Designing a minibinder against a MerR family regulator from Sinobaca

A tryptophan on a loop between two helices is the most distinctive residue of this site. It belongs to the target, a MerR family transcriptional regulator from Sinobaca, whose mostly helical binding surface mixes aromatic and aliphatic side chains with charged ones. The binder is a 65-residue minibinder with three helices. All structures here are computed models, and every binding outcome is a prediction drawn from them, not a measurement.

Target sequence, possibly one domain of the protein: MLQIKEAAEAAGISVRTLHHYDDIGLLVPSIRTESGYRLYNDDEMDRLQQILLLRDAGVPLATIKTMPALTTEEQVSMLAGHKERLRARQQQIEEMIRTIDRTIRHHKGEKTMNNPDKFKGFDFSTNPYEKEAQKRWGREKVNAVNRNVNQWSENEQERFNDIYRSLAEVRREDPGSDEVQQRIGHWYDLLQTIGEYPPEVFISLGRMYTEDERFTKNIDQFGDGLAVFMQEAMRIYGNARLSS

Starting binder: QKKFSKNFLFSIAMVILAPILEDVPDDDEREKAYEKLDKFLDFFDKFDDLDIDELKELIFYVLSR

In the starting model, binder helix 1 lies along a largely hydrophobic surface that includes the loop tryptophan, the target's W152. Helix 2 presents acidic side chains to target arginines, and helix 3 reaches the region around the target's Y129 and V145. Each variant is compared with the parent, meaning the best design so far. Mutations are always in the binder, and any residue numbered above 65 is the target's.

1. The complex between the target and the F4E+F10R variant is predicted to be far weaker than the parent's. In the parent, F4 in the opening loop rests against the target's W152, S153 and Q157, while F10 on helix 1 meets R214, F215 and N218. The variant cannot be placed reliably, so there are no new contacts to read. Trading two aromatic rings for charges plausibly removes useful burial, but the two effects cannot be separated.

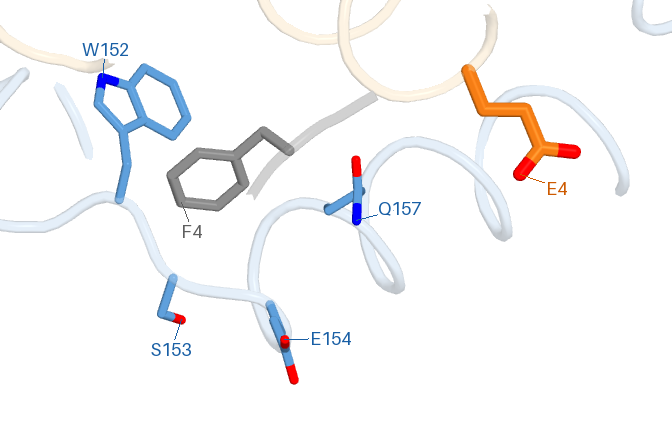
F4E laid onto the parent's pose near target W152, S153 and Q157, with the old side chain gray, the new one orange and target residues blue. In every panel, a dashed line is a polar contact in that particular model; a bond that most other predictions lack is treated as absent in the text.

2. S64A is expected to leave affinity for the target intact. Near the end of helix 3, the serine touches the target's E132; alanine keeps that contact and adds Y129 and A133. The hydroxyl appears dispensable, and the extra contacts bring no evident gain. The parent stays.

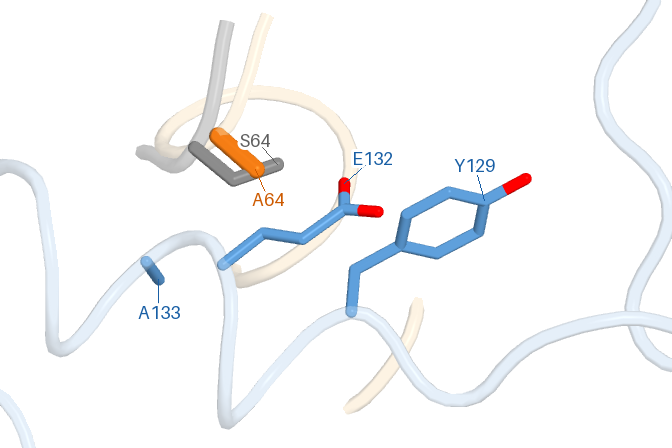
S64A near target Y129, E132 and A133, with the old binder laid onto the new pose.

3. The predicted effect of F8E+I20L is improved target engagement. On helix 1, F8 lies against the target's W152, E156, Q157 and F160. Glutamate keeps only Q157 but adds a hydrogen bond to N161, so a polar group may suit this partly polar spot. Farther along the helix, I20 presses on W137 and K141, whereas leucine only grazes these and V145. Binder S5 also loses its hydrogen bonds to Q157. This variant alone cannot apportion the credit, and both mutations enter the new parent.

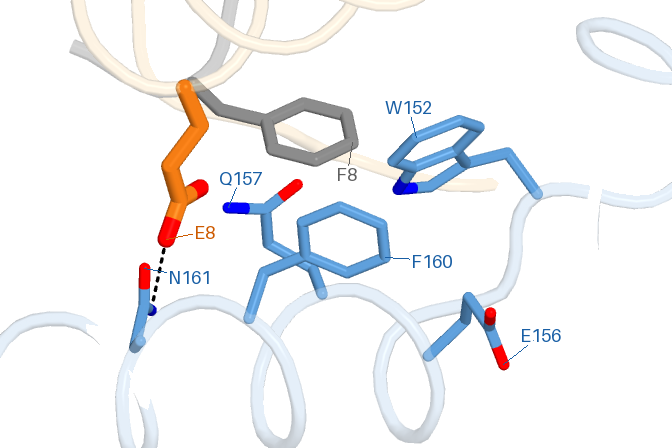
F8E with target W152, E156, Q157, F160 and N161.

4. The Y61F variant is predicted to bind more tightly than its parent. On helix 3, tyrosine contacts the target's F122 and Y129, while phenylalanine retains only Y129. The contacts do not explain the gain, though a ring without a hydroxyl may be easier to bury beside an aromatic neighbor. Y61F is carried forward.

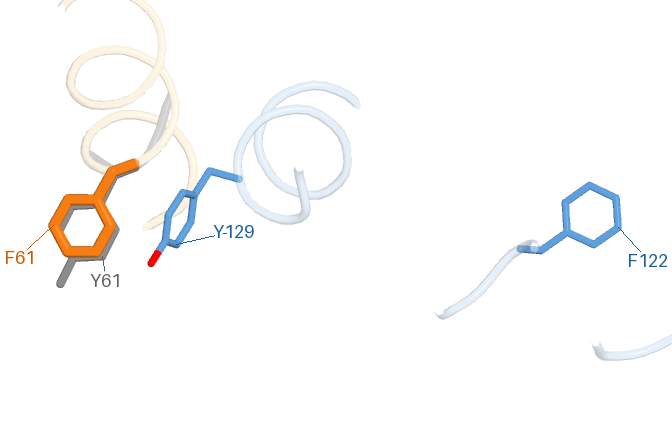
Y61F with target F122 and Y129.

5. N7Q+F10Y is expected to lower affinity. Both positions are on helix 1. Glutamine keeps the backbone hydrogen bond to the target's N218, but its other hydrogen bond moves from Q221 to N218. Tyrosine keeps the contacts of F10 with F215 and N218 and adds R214. Nearby, binder S11 exchanges its hydrogen bond to N218 for one to Y164. The rearranged network may be less favorable, although neither mutation can be singled out.

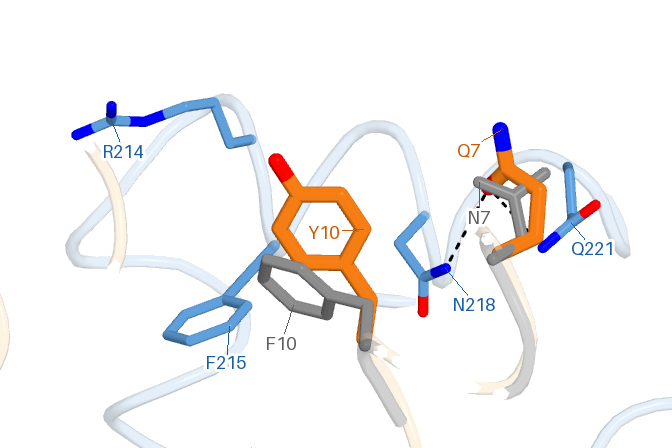
N7Q+F10Y with target R214, F215, N218 and Q221.

6. For S64A on the current parent, modeled engagement is about unchanged. Serine here touches the target's Y129 and E132. Alanine holds both, adds A133 and makes a backbone hydrogen bond to R136, while binder E31 loses some packing against target R55. Either small side chain seems to serve, and serine is retained.

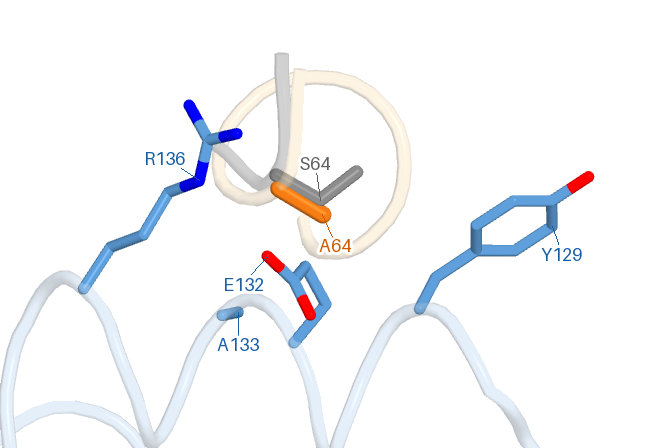
S64A with target Y129, E132, A133 and R136.

7. The D42K variant is predicted to bind far less tightly than the parent. D42 on helix 2 forms a salt bridge with the target's R214, which lysine hardly reaches. The reversal removes an attraction and brings two positive charges near each other, a likely cause of the loss. At the start of the same helix, binder D27 also loses its contacts with target H20 and I24.

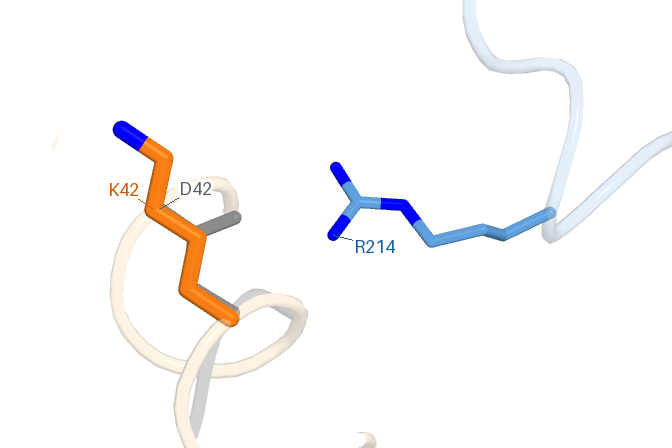
D42K beside target R214, with the old binder laid onto the new pose.

8. F4T+F60A is expected to lower affinity sharply. Threonine makes no consistent contact where F4 meets the target's W152, S153 and Q157. On helix 3, F60 spans Y129, E130, V142, V145 and N146, of which alanine reaches only Y129. Two large rings are lost from separate patches, and either loss, or both, could account for the result.

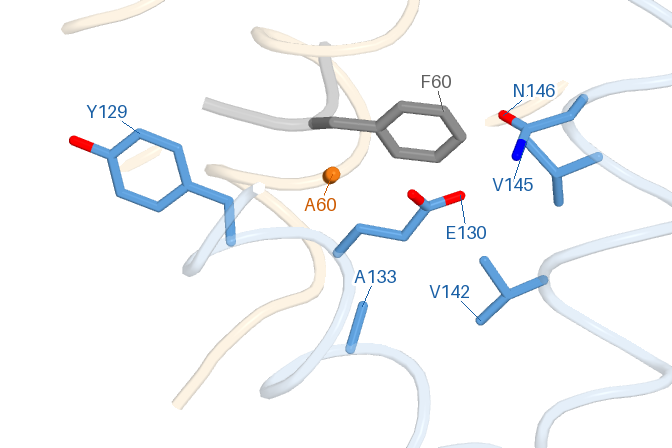
F60A with target Y129, E130, V142, V145 and N146.

9. With F10K+K56F, predicted engagement is greatly reduced. Lysine at position 10 leaves the target's F215 and N218 and lies against R214, a like charge. On helix 3, phenylalanine keeps the contact of K56 with V149 and adds V145, but cannot supply its hydrogen bond to N146. The binder shifts, and its N7 loses its hydrogen bonds to N218 and Q221. As in variant 1, a positive charge at position 10 accompanies a large predicted loss, again alongside a second mutation.

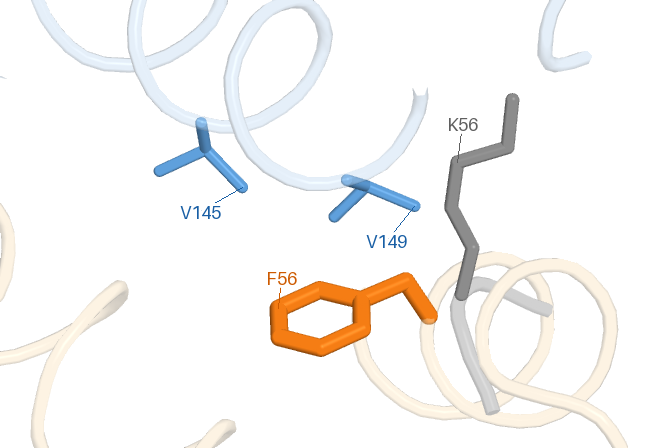
K56F near target V145 and V149, with the old binder laid onto the new pose.

10. The complex with the E31L+L37N variant is predicted to be much weaker than the parent's. On helix 2, E31 forms a salt bridge with target R55 and a hydrogen bond with target Y21, and it touches target L61. L37 sits against target R16 and M208. The variant yields no trustworthy binding geometry. Leucine cannot reproduce the polar bonds and asparagine is a poor substitute for a hydrophobic contact, so both mutations are suspects.

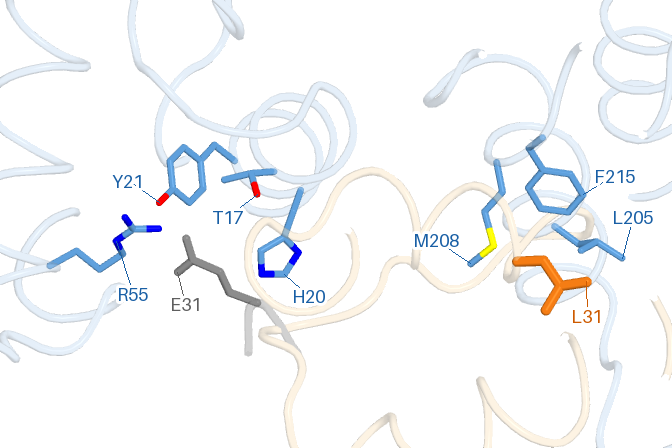
E31L laid onto the parent's pose near target H20, Y21 and R55.

11. D38K+I52S is expected to weaken binding. D38 on helix 2 lies near the target's acidic D212, which might seem to invite a lysine. However, it also forms a hydrogen bond with target S14 and a salt bridge with target R16; lysine loses both and only brushes D212 and R214. On helix 3, serine replaces the packing of I52 against V149 and W152 with marginal contact at V149 and N150. The binder shifts, and either mutation could be responsible.

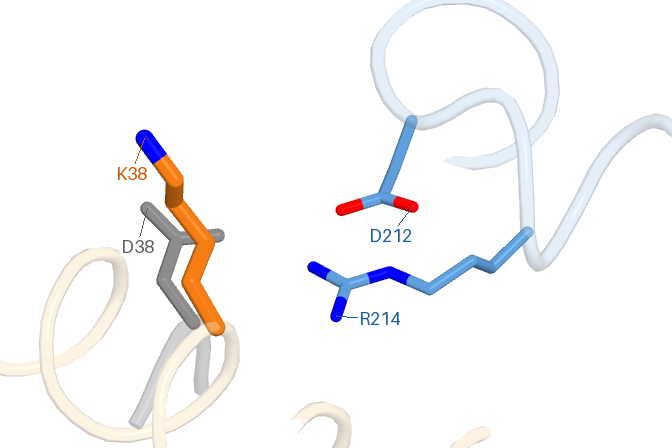
D38K near target D212 and R214, with the old binder laid onto the new pose.

12. For A18V, the models predict improved engagement. Alanine on helix 1 touches only the target's M208, whereas valine reaches both M208 and L205. Two additional methyl groups probably fill spare room on this hydrophobic surface. Elsewhere, binder I59 gains contact with V145 and binder E22 loses some with S204. A18V joins the parent.

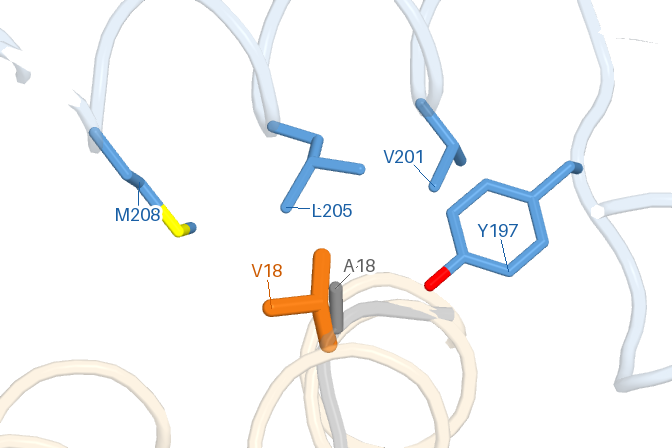
A18V with target Y197, V201, L205 and M208.

13. The D42K variant of this new parent is predicted to bind less tightly. The salt bridge to the target's R214 again gives way to a glancing contact. The binder also shifts, breaking the hydrogen bond from its K2 to the backbone of W152 and drawing its F4 away from S153 and Q157. The predicted penalty is milder than in variant 7, but both backgrounds favor an acid opposite this arginine.

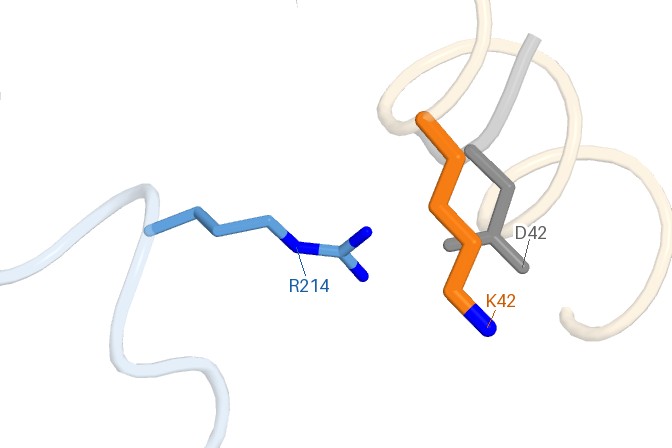
D42K and target R214, with the old binder laid onto the new pose.

14. Y34N is expected to leave affinity about where it is. The tyrosine on helix 2 lies against target R16 and H20. Asparagine gives up H20 but keeps R16 and forms hydrogen bonds with it, including one through the backbone. Polar bonding may compensate for the lost ring. The parent keeps Y34.

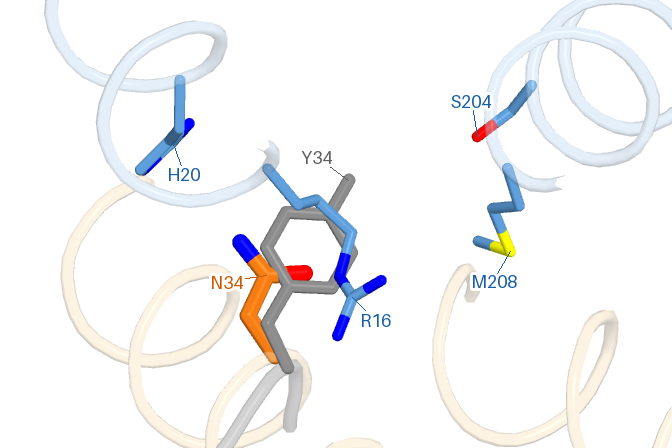
Y34N with target R16, H20, S204 and M208.

15. The predicted effect of E8F is reduced engagement. In this parent, E8 touches only the target's Q157, and the restored phenylalanine adds W152, E156 and F160. Binder S5 regains its hydrogen bonds to Q157, but binder N7 and S11 lose hydrogen bonds to N218. The ring may seat helix 1 less favorably despite touching more residues. This reversal isolates position 8 and supports a contribution from F8E in variant 3.

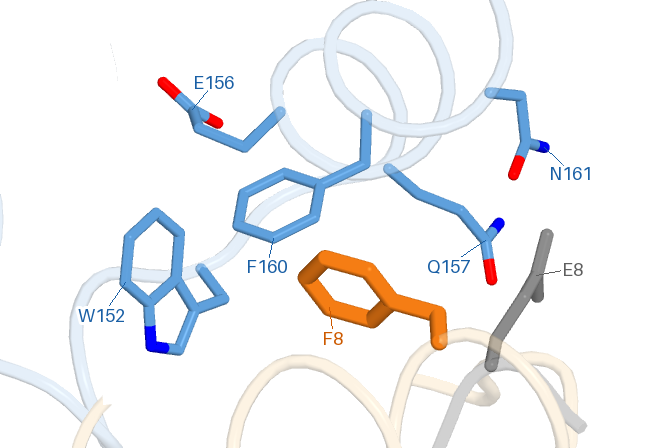
E8F with target W152, E156, Q157, F160 and N161.

16. The M14P+S64A variant is predicted to bind less tightly than the parent. Proline keeps the contact of M14 with the target's F215. Alanine keeps Y129 and E132 but lacks the backbone hydrogen bond to R136, and binder K2 and F4 lose contacts around W152. Since S64A alone is neutral in earlier parents, proline is the likelier cause: it has no amide hydrogen to donate and may distort the middle of helix 1.

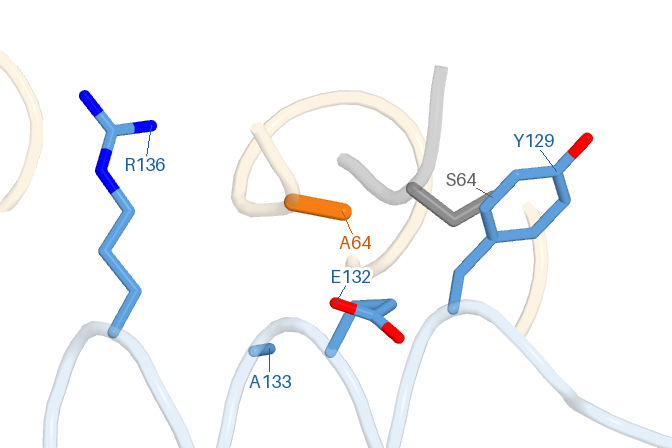
S64A beside target Y129, E132, A133 and R136.

17. P19Q+S64A is expected to lower affinity greatly. P19 on helix 1 rests against the target's E196 and Y197; glutamine keeps both and adds a hydrogen bond to the E196 backbone. Alanine preserves the contacts of S64 and adds A133. However, binder V15 loses W152, I16 loses V145, and L20 loses its backbone hydrogen bond to K141. Given the tolerance for S64A alone, suspicion falls on P19Q. This proline may shape the helix so that its neighbors fit.

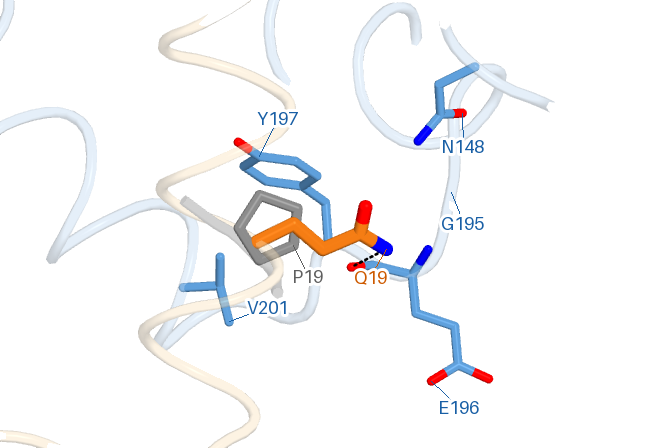
P19Q with target N148, G195, E196, Y197 and V201.

18. With P19Q+F60Y, modeled engagement is reduced. Glutamine again bonds to the backbone of the target's E196 and touches Y197. Tyrosine keeps the contacts of F60 except N146. The binder shifts, and its V15 again leaves W152. That repeated change fits a structural role for P19, although the effect of F60Y is not isolated. The parent stays.

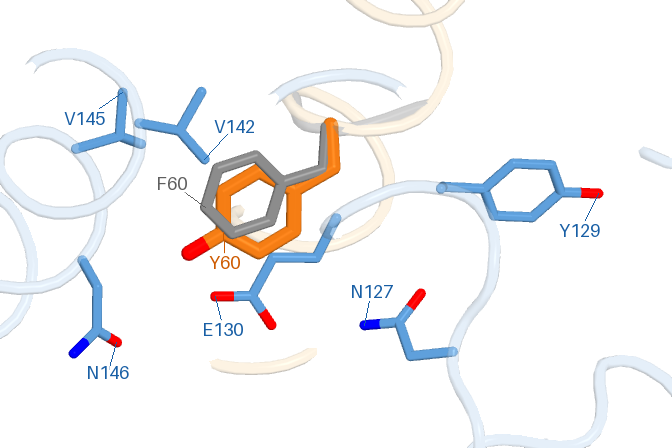
F60Y near target Y129, E130, V142, V145 and N146, with the old binder laid onto the new pose.

The best design overall is variant 12, which carries F8E+A18V+I20L+Y61F. It is predicted to bind far more tightly than the starting binder, and its interface is modeled with confidence.

Final binder: QKKFSKNELFSIAMVILVPLLEDVPDDDEREKAYEKLDKFLDFFDKFDDLDIDELKELIFFVLSR

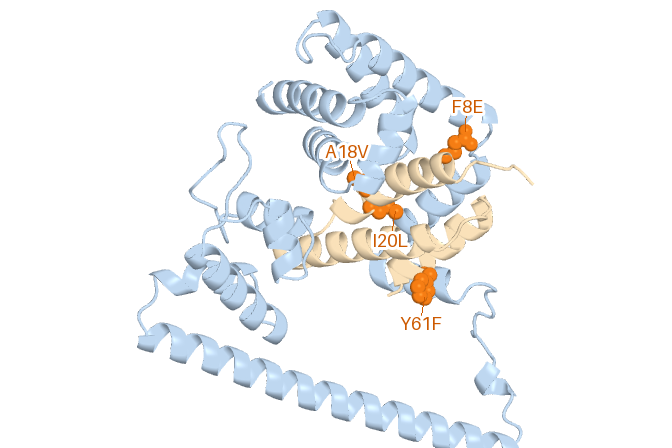
The final complex, with the target pale blue, the binder pale orange and side chains that differ from the start as orange spheres.

What does this target want from a binder? The clearest evidence comes from single mutations. The predictions favor valine over alanine at binder position 18, against the target's L205 and M208, and phenylalanine over tyrosine at 61, beside Y129. They prefer glutamate to phenylalanine at 8, near Q157, and aspartate to lysine at 42, opposite R214. Position 34 accepts tyrosine or asparagine, and 64 accepts serine or alanine.

Paired mutations give less certain guidance. They favor keeping the binder's aromatic F4, F10 and F60, facing the target's W152, F215 and the Y129/V145 patch respectively, along with hydrophobic L37 and I52. They also support acidic E31 and D38, opposite target R55 and R16, and the hydrogen bonds of binder N7 and K56 to N218 and N146. The models argue against positive charges facing the target's arginines, against shrinking the large hydrophobic side chains at 4, 52 and 60, and against adding a proline at 14 or replacing the one at 19. Throughout, they favor side chains that preserve the fit of their neighbors, which a longer list of contacts does not guarantee.